# Variants of a nanobody against a DUF433 domain-containing protein

The target is a DUF433 domain-containing protein.

Target sequence: MIKELDRITVNPQICLGQPTIRGMRITVVFVLKLLASQLSIQEVLEAYPELEEEDIRQALNYAAWAVSDYIVSFTSA

Starting nanobody (VHH), numbered sequentially along the chain: EVQVVESGGGLVQPGGSLRLSCAASGFTLSIDEYALGWYRQAPGNQHERVAIIAGKGKIFYPDSVKGRFTISRDNAKNTGYLQMNSLKSEDTAVYYCAAINLTGSSPWYWGQGTQVTVSS

The predicted pose of the binder on its target:
């Protein structure tokens, strides 16, 4: 699952070690908060032109995986 | 921590204007760290976004208020604003501001709301 999310990066040196988009200082949580604020995907891309639609899809997929309530392990992370 | 407090609501006639304020405390309302949004809810309705300032100051409005409402922020006063012009009866609602941390390190902060009533 996470191996197919090649746009999701985790780097302890990018401040908090949170999952980020392609090594940028844009976190998965931030992308989720924008969508929850009732921005459309198109509006998100306009506000953050460094983002691509696939980045948003991968952020959503990462979040779905991360909140999964089964055998998801973070030992490799 | 983040706290926002709305003010400036009231009773106004159709065609009138109001300016709502969103005073932030516990953080600096920085374009690089926070998006600022205004939302409204009339009885029986869901929350509707009426304005947002997002990254690098990009601003979005739904068609229902575009051309009539203007969102802004004053960094020196740590305050956001919603200027509402040409008010209509359908604009009657409780208005909320929200500060959204762009780095994801803090929760959303919602104010308590300010009532806007447009009535002749």

All structures and outcomes here are computed rather than measured, so each comparison rests on a prediction and not on an assay.

Design 1. The model suggests that F60N+T103Q leaves affinity lower than that of the starting nanobody. Binder F60, in CDR2, lies against target L39, E43, E46 and A47, whereas T103, in CDR3, only grazes target Q18 and T27. The variant cannot be placed reliably on the target. Loss of the aromatic ring seems the likelier cause, although the mutations are not tested separately.

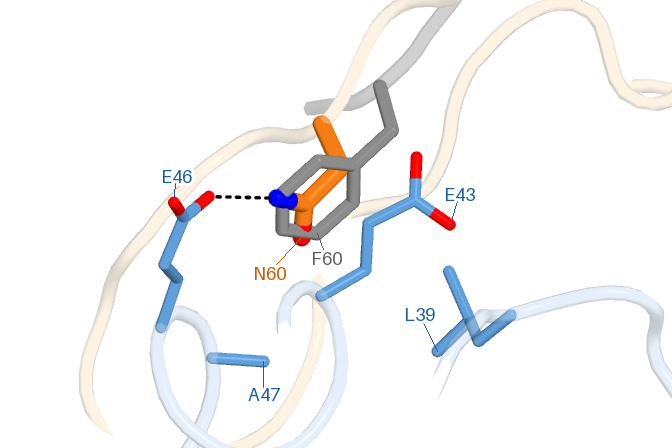
F60N beside target L39, E43, E46 and A47, with the old side chain in gray, the new one in orange and target residues in blue. The close-ups each come from a single predicted structure, whose polar contacts are dashed; the description keeps to bonds found in a majority of the models.

Design 2. For I100V, the prediction is essentially unaffected binding. Valine at this CDR3 position rests against target K33 as isoleucine does, so the extra carbon appears dispensable. The backbone of binder N101 gains a hydrogen bond to K33, while binder W108 loses contact with it. The starting nanobody remains the best design so far.

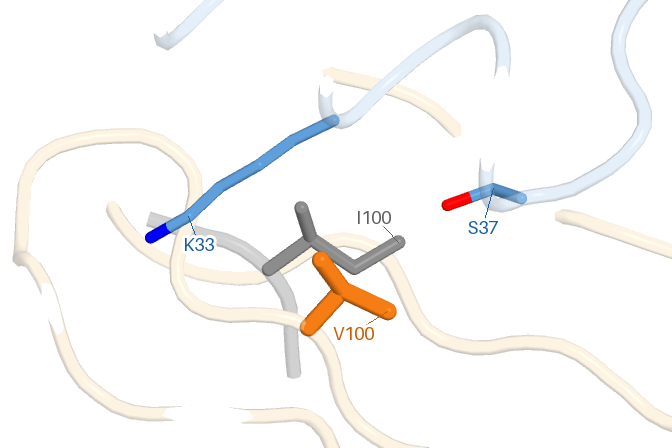
I100V with target K33 and S37.

Design 3. The F60K+W108D variant is predicted to lose affinity. Charged side chains replace both the F60 ring and the CDR3 tryptophan that covers target K33, A36 and S37. No dependable binding geometry emerges, and this comparison alone cannot assign the loss to either mutation.

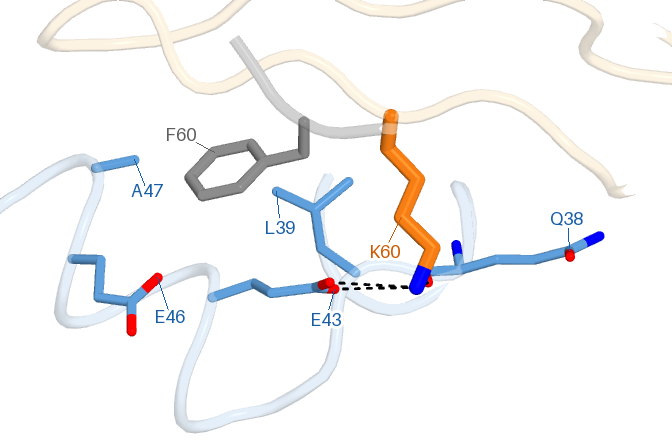
F60K with target Q38, L39, E43, E46 and A47.

Design 4. K58F is expected to be detrimental to binding, relative to the best design so far. Binder K58, in CDR2, leans on target A47. With phenylalanine there, the model finds no convincing arrangement of the complex. A rigid ring may fit less readily than a flexible lysine, but there are no new contacts against which to check this.

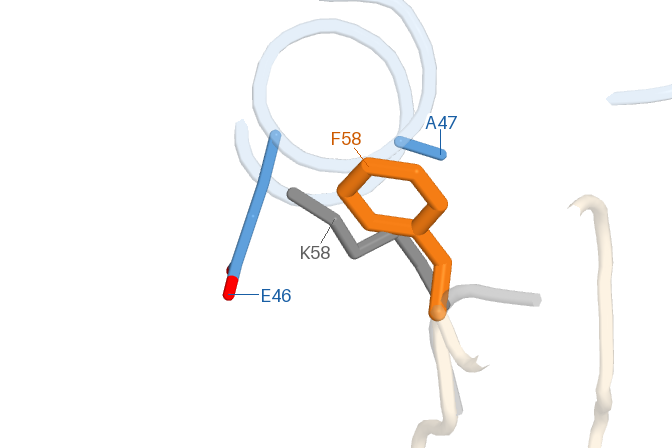
K58F, laid onto the earlier design's pose, near target E46 and A47.

Design 5. The model suggests that K58S leaves affinity about where it was. Serine keeps the contact with target A47, and binder A54 now meets target Y48. Neither the length nor the charge of lysine therefore seems necessary at position 58. The mutation brings no clear advantage and is not carried forward.

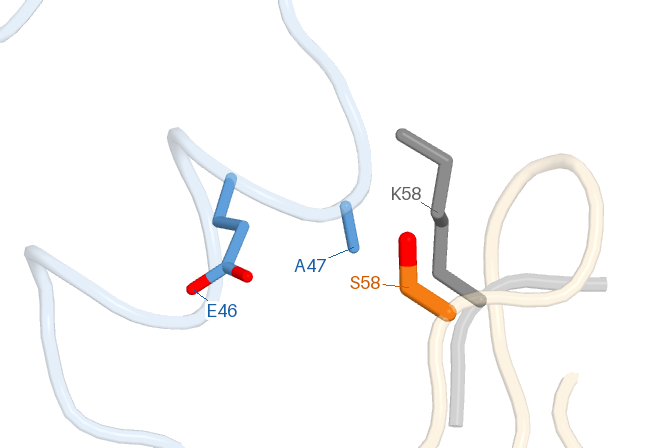
K58S with target E46 and A47.

Design 6. The computed result for T103L is little change in binding. Threonine only brushes target Q18 and T27, and leucine finds no consistent partner, so the added hydrophobic surface apparently goes unused. The starting sequence is retained.

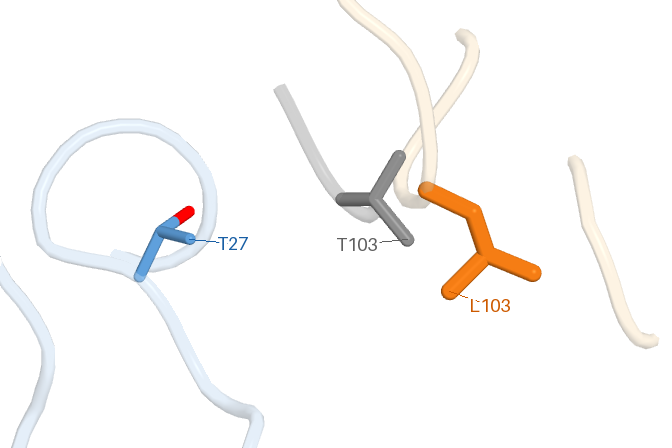
T103L near target T27.

Design 7. The F60R variant loses affinity in the prediction. Here the phenylalanine is replaced on its own, and again the nanobody has no well-defined position on the target. Arginine might seem a natural partner for target E43 and E46, but their aliphatic stems, together with L39 and A47, can also form a seat for a flat nonpolar ring. Such a preference would fit the results with asparagine, lysine and arginine alike.

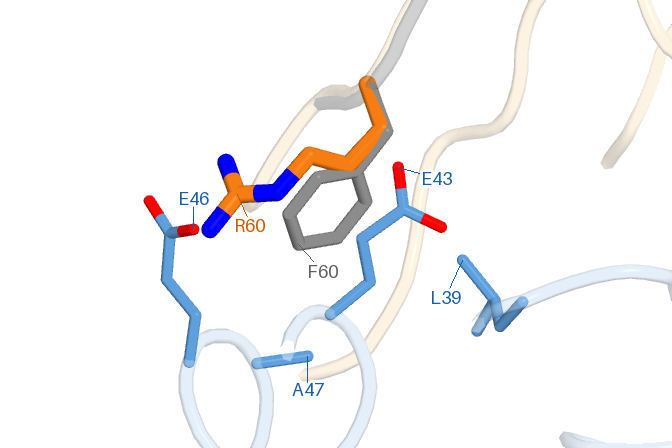
F60R, superimposed on the earlier design's pose, with target L39, E43, E46 and A47.

Design 8. L102R is predicted to be beneficial for binding. Leucine at this CDR3 position touches only target F30, on a helix. Arginine keeps that contact, lies along I26 in the adjoining target loop and hydrogen-bonds to the backbone of R25. Its own backbone bonds to target T27, including a main-chain pairing.

Elsewhere, binder A35, A54 and T103 gain contacts with target F30, Y48 and C15, respectively, while binder Y39 loses its bond to the backbone of target S37. The longer side chain plausibly helps anchor CDR3 along the target loop. This variant becomes the best design so far.

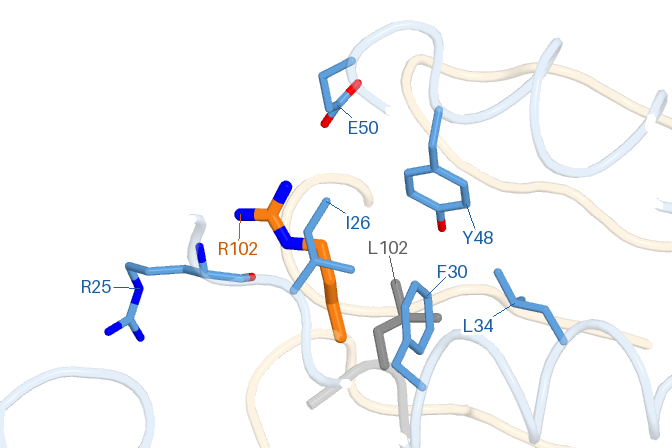
L102R with target R25, I26, F30, L34, Y48 and E50.

Design 9. According to the model, R102L+G104S leaves affinity lower than before. Restoring leucine reduces position 102 to its contact with target F30, and binder A35 and A54 lose their partners. The backbone of the new S104 bonds to target K33, and the hydrogen bond from binder Y39 moves to the backbone of target S37. Because this largely reverses design 8, the reversion probably explains the loss, though G104S is not isolated. Arginine stays.

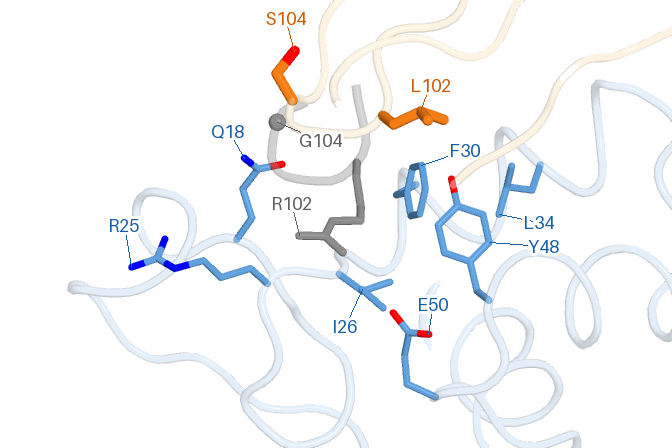
R102L+G104S with target residues including Q18, R25, I26 and F30.

Design 10. For R102K+W108D, the prediction is greatly improved binding. Lysine gives up the bond to the backbone of target R25 but preserves the contacts with I26 and F30 and the backbone bonds to T27. Aspartate gives up the tryptophan's contacts with target A36 and S37, stays against K33 and forms a salt bridge with it.

Binder R49, in the framework, loses its salt bridge to target E43 and settles against S37 and L39. The backbone bond to target Q18 passes from binder S105 to G104, and binder S106 releases target K33. Charge pairing with K33 is an attractive explanation, but neither mutation can be credited alone. The result also suggests that F60K was the liability in design 3, albeit in a different background. Both mutations are carried forward.

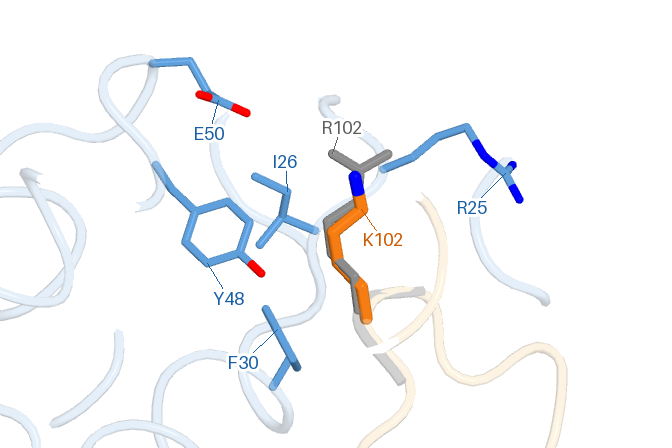
R102K with target R25, I26, F30, Y48 and E50.

Design 11. The I100L variant is predicted to gain affinity. Isoleucine by now sits against target F30 and K33, whereas leucine only skims F30, K33 and S37, and binder R49 loses its packing against target Q38. These contacts do not explain the gain. Moving the side-chain branch away from the backbone may let CDR3 sit more comfortably. I100L joins the best design so far.

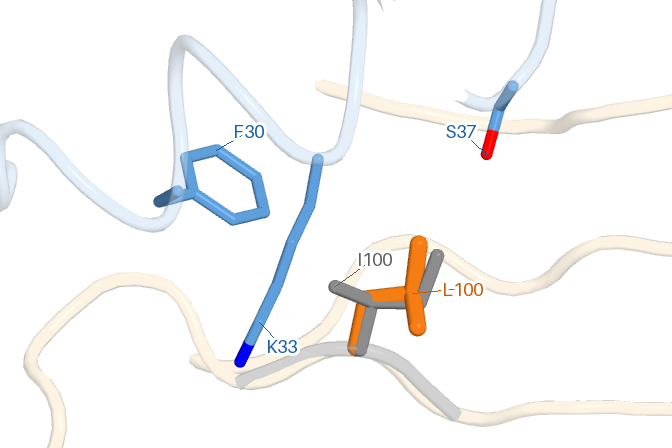
I100L with target F30, K33 and S37.

Design 12. G55M is expected to be strongly detrimental to binding. The backbone of this CDR2 glycine hydrogen-bonds to target Y48, while methionine lies against Y48 without that bond. Glycine permits close approaches and backbone angles that other residues disfavor, so adding a side chain may strain the loop.

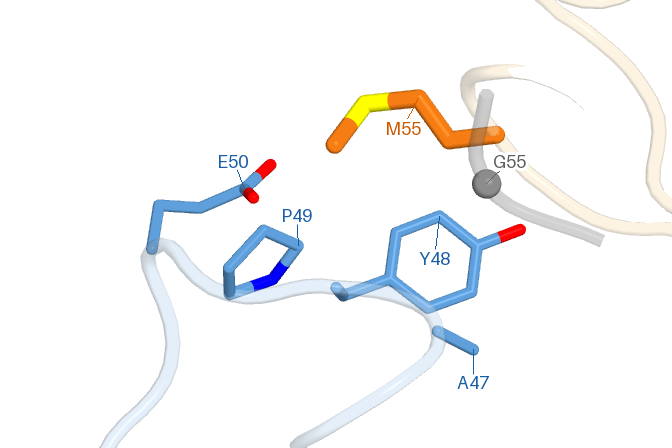
G55M with target A47, Y48, P49 and E50.

Design 13. The model suggests that L100N+G104Y leaves affinity far lower than before. Asparagine contacts target F30, and tyrosine reaches target L16 and hydrogen-bonds to R25, but the glycine's backbone bond to target Q18 disappears. Binder R49 also shifts its packing from target S37 to Q38. The cost could come from a polar amide beside F30, from a bulky ring reshaping CDR3, or from both.

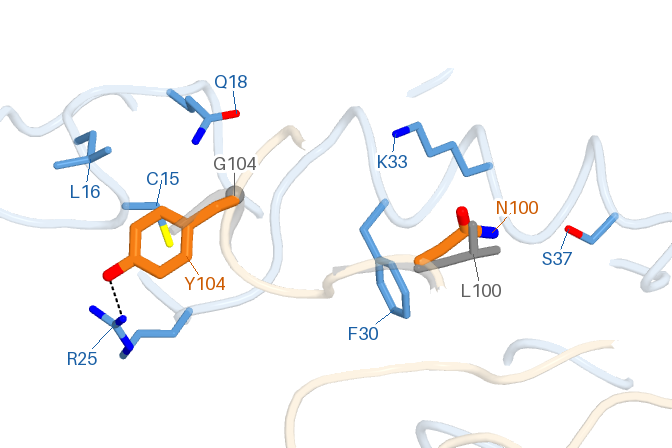
L100N+G104Y with target C15, L16, Q18, R25, F30, K33 and S37.

Design 14. The computed result for G55Q is poorer binding. Glutamine rests on target Y48 and hydrogen-bonds to E50 and the backbone of A47, but lacks the glycine's backbone bond to Y48. Its polar contacts may repay part of the cost of replacing glycine, which would explain a smaller loss than with methionine.

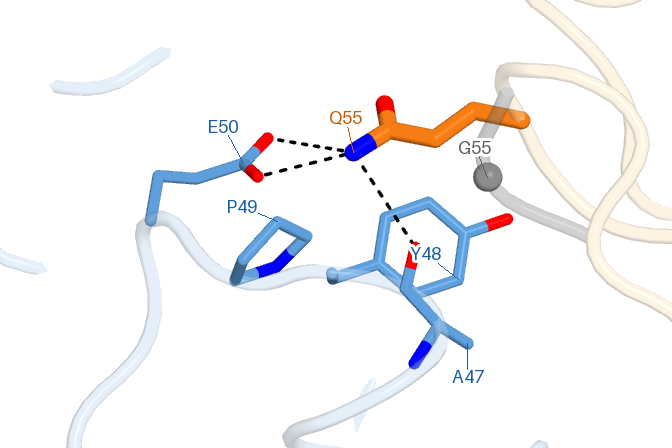
G55Q with target A47, Y48, P49 and E50.

Design 15. The D108E variant loses predicted affinity. Glutamate keeps both the packing and the salt bridge with target K33, and binder R49 and L100 add contacts with target Q38 and F30, respectively. The contacts offer no clear reason for the loss. The shorter aspartate may hold its charge in a better position, with less flexibility to surrender on binding.

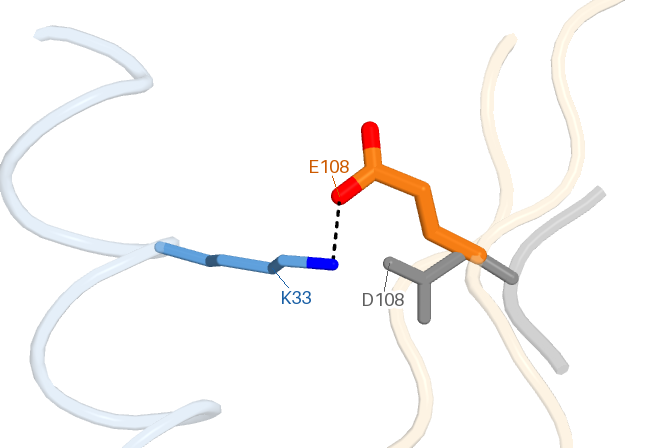
D108E with target K33.

Design 16. A35Y is predicted to be highly detrimental relative to the best design so far. The CDR1 alanine touches target F30, and tyrosine extends to L34 and L39 as well. However, binder F60 loses target L39, and binder R49 loses its packing and hydrogen bond at target S37, while gaining Q38 packing and an E43 salt bridge. The large ring appears to crowd its neighbors out of more favorable positions.

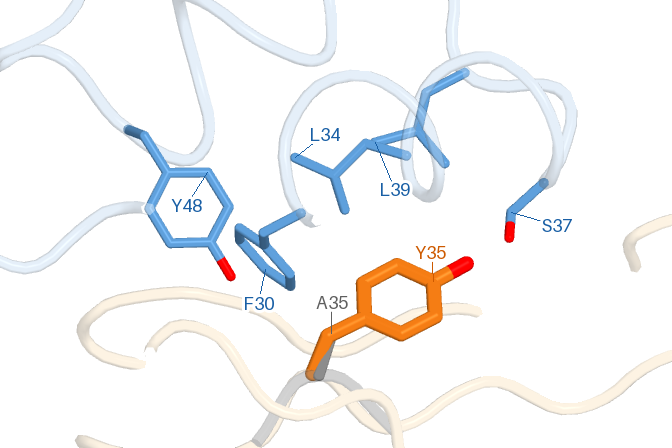
A35Y with target F30, L34, S37, L39 and Y48.

Design 17. In the model, K58W+T103A leaves affinity much lower than before. Tryptophan spreads from target A47 onto L39, E43 and E46, the patch that binder F60 occupies. Alanine keeps the threonine's contact with target R25 but loses C15. Binder Y39 and R49 no longer lie against target S37, and R49 exchanges its own backbone's bond to Q38 for packing, while binder L100 gains target F30. Crowding by an aromatic residue at 58 would agree with design 4, but T103A may also contribute.

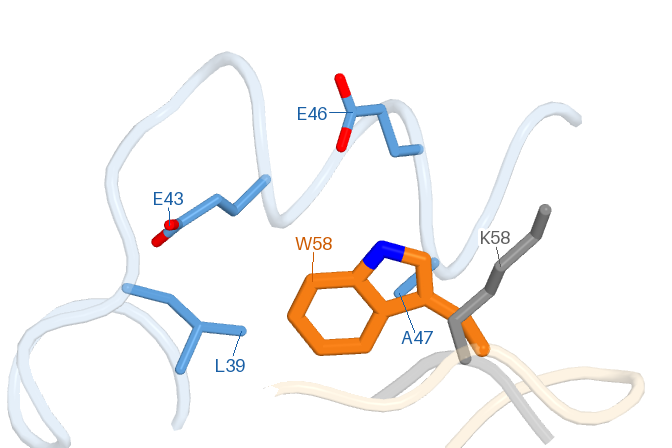
K58W with target L39, E43, E46 and A47.

Design 18. For G55L, the prediction is much poorer binding. Leucine retains the backbone hydrogen bond to target Y48 and adds side-chain contact with it, so loss of that bond cannot account for all the results at position 55. Taken together, methionine, glutamine and leucine point instead to a need for the small size or backbone freedom of glycine.

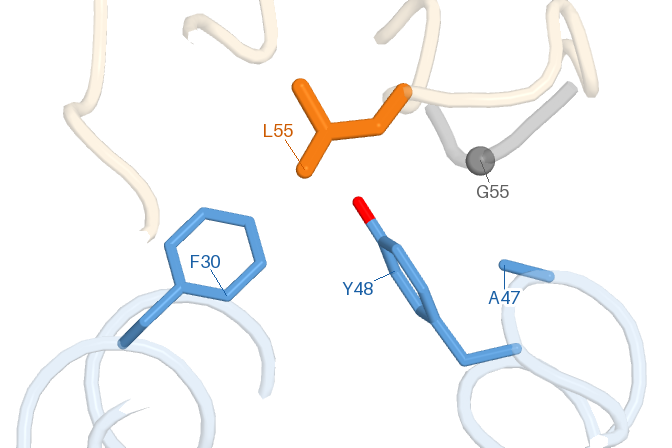
G55L with target F30, A47 and Y48.

The best design overall is design 11, which differs from the start by I100L+L102K+W108D. It is predicted to bind far better than the starting nanobody, and its interface is modelled with confidence.

Final sequence: EVQVVESGGGLVQPGGSLRLSCAASGFTLSIDEYALGWYRQAPGNQHERVAIIAGKGKIFYPDSVKGRFTISRDNAKNTGYLQMNSLKSEDTAVYYCAALNKTGSSPDYWGQGTQVTVSS

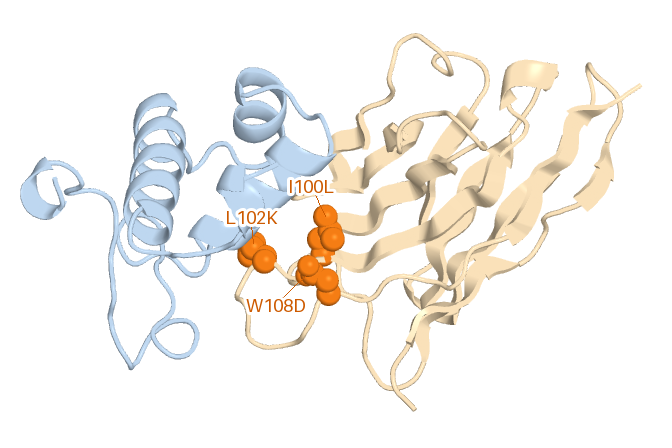
The whole final complex, with the target in pale blue, the binder in pale orange and the side chains that differ from the start as orange spheres.

Against this target, the predictions favor a CDR3 that engages both the R25–T27 loop and the helix bearing F30 and K33. Binder position 102 does best with a long, basic side chain, lysine or arginine, lying along target I26 and F30 while its backbone pairs with T27. In the best combination, K102 is accompanied by an aspartate at 108 facing target K33, where glutamate serves less well. Leucine is preferred to isoleucine at 100, and binder T103 and G104 extend the interface to target C15, R25 and Q18.

Outside CDR3, the predictions favor phenylalanine at binder position 60 over target L39, E43, E46 and A47, glycine at 55 beside target Y48, and a small residue at 35 against target F30. Either lysine or serine serves at 58. Framework residues Y39, H47 and R49 hydrogen-bond to the target's S37–Q38 segment, although no mutation tests them directly. The changes to avoid are polar or charged replacements at binder position 60, bulky side chains at 35 or 55, and aromatic rings at 58. At 35 and 55 in particular, larger residues touch more of the target yet are predicted to bind it less well.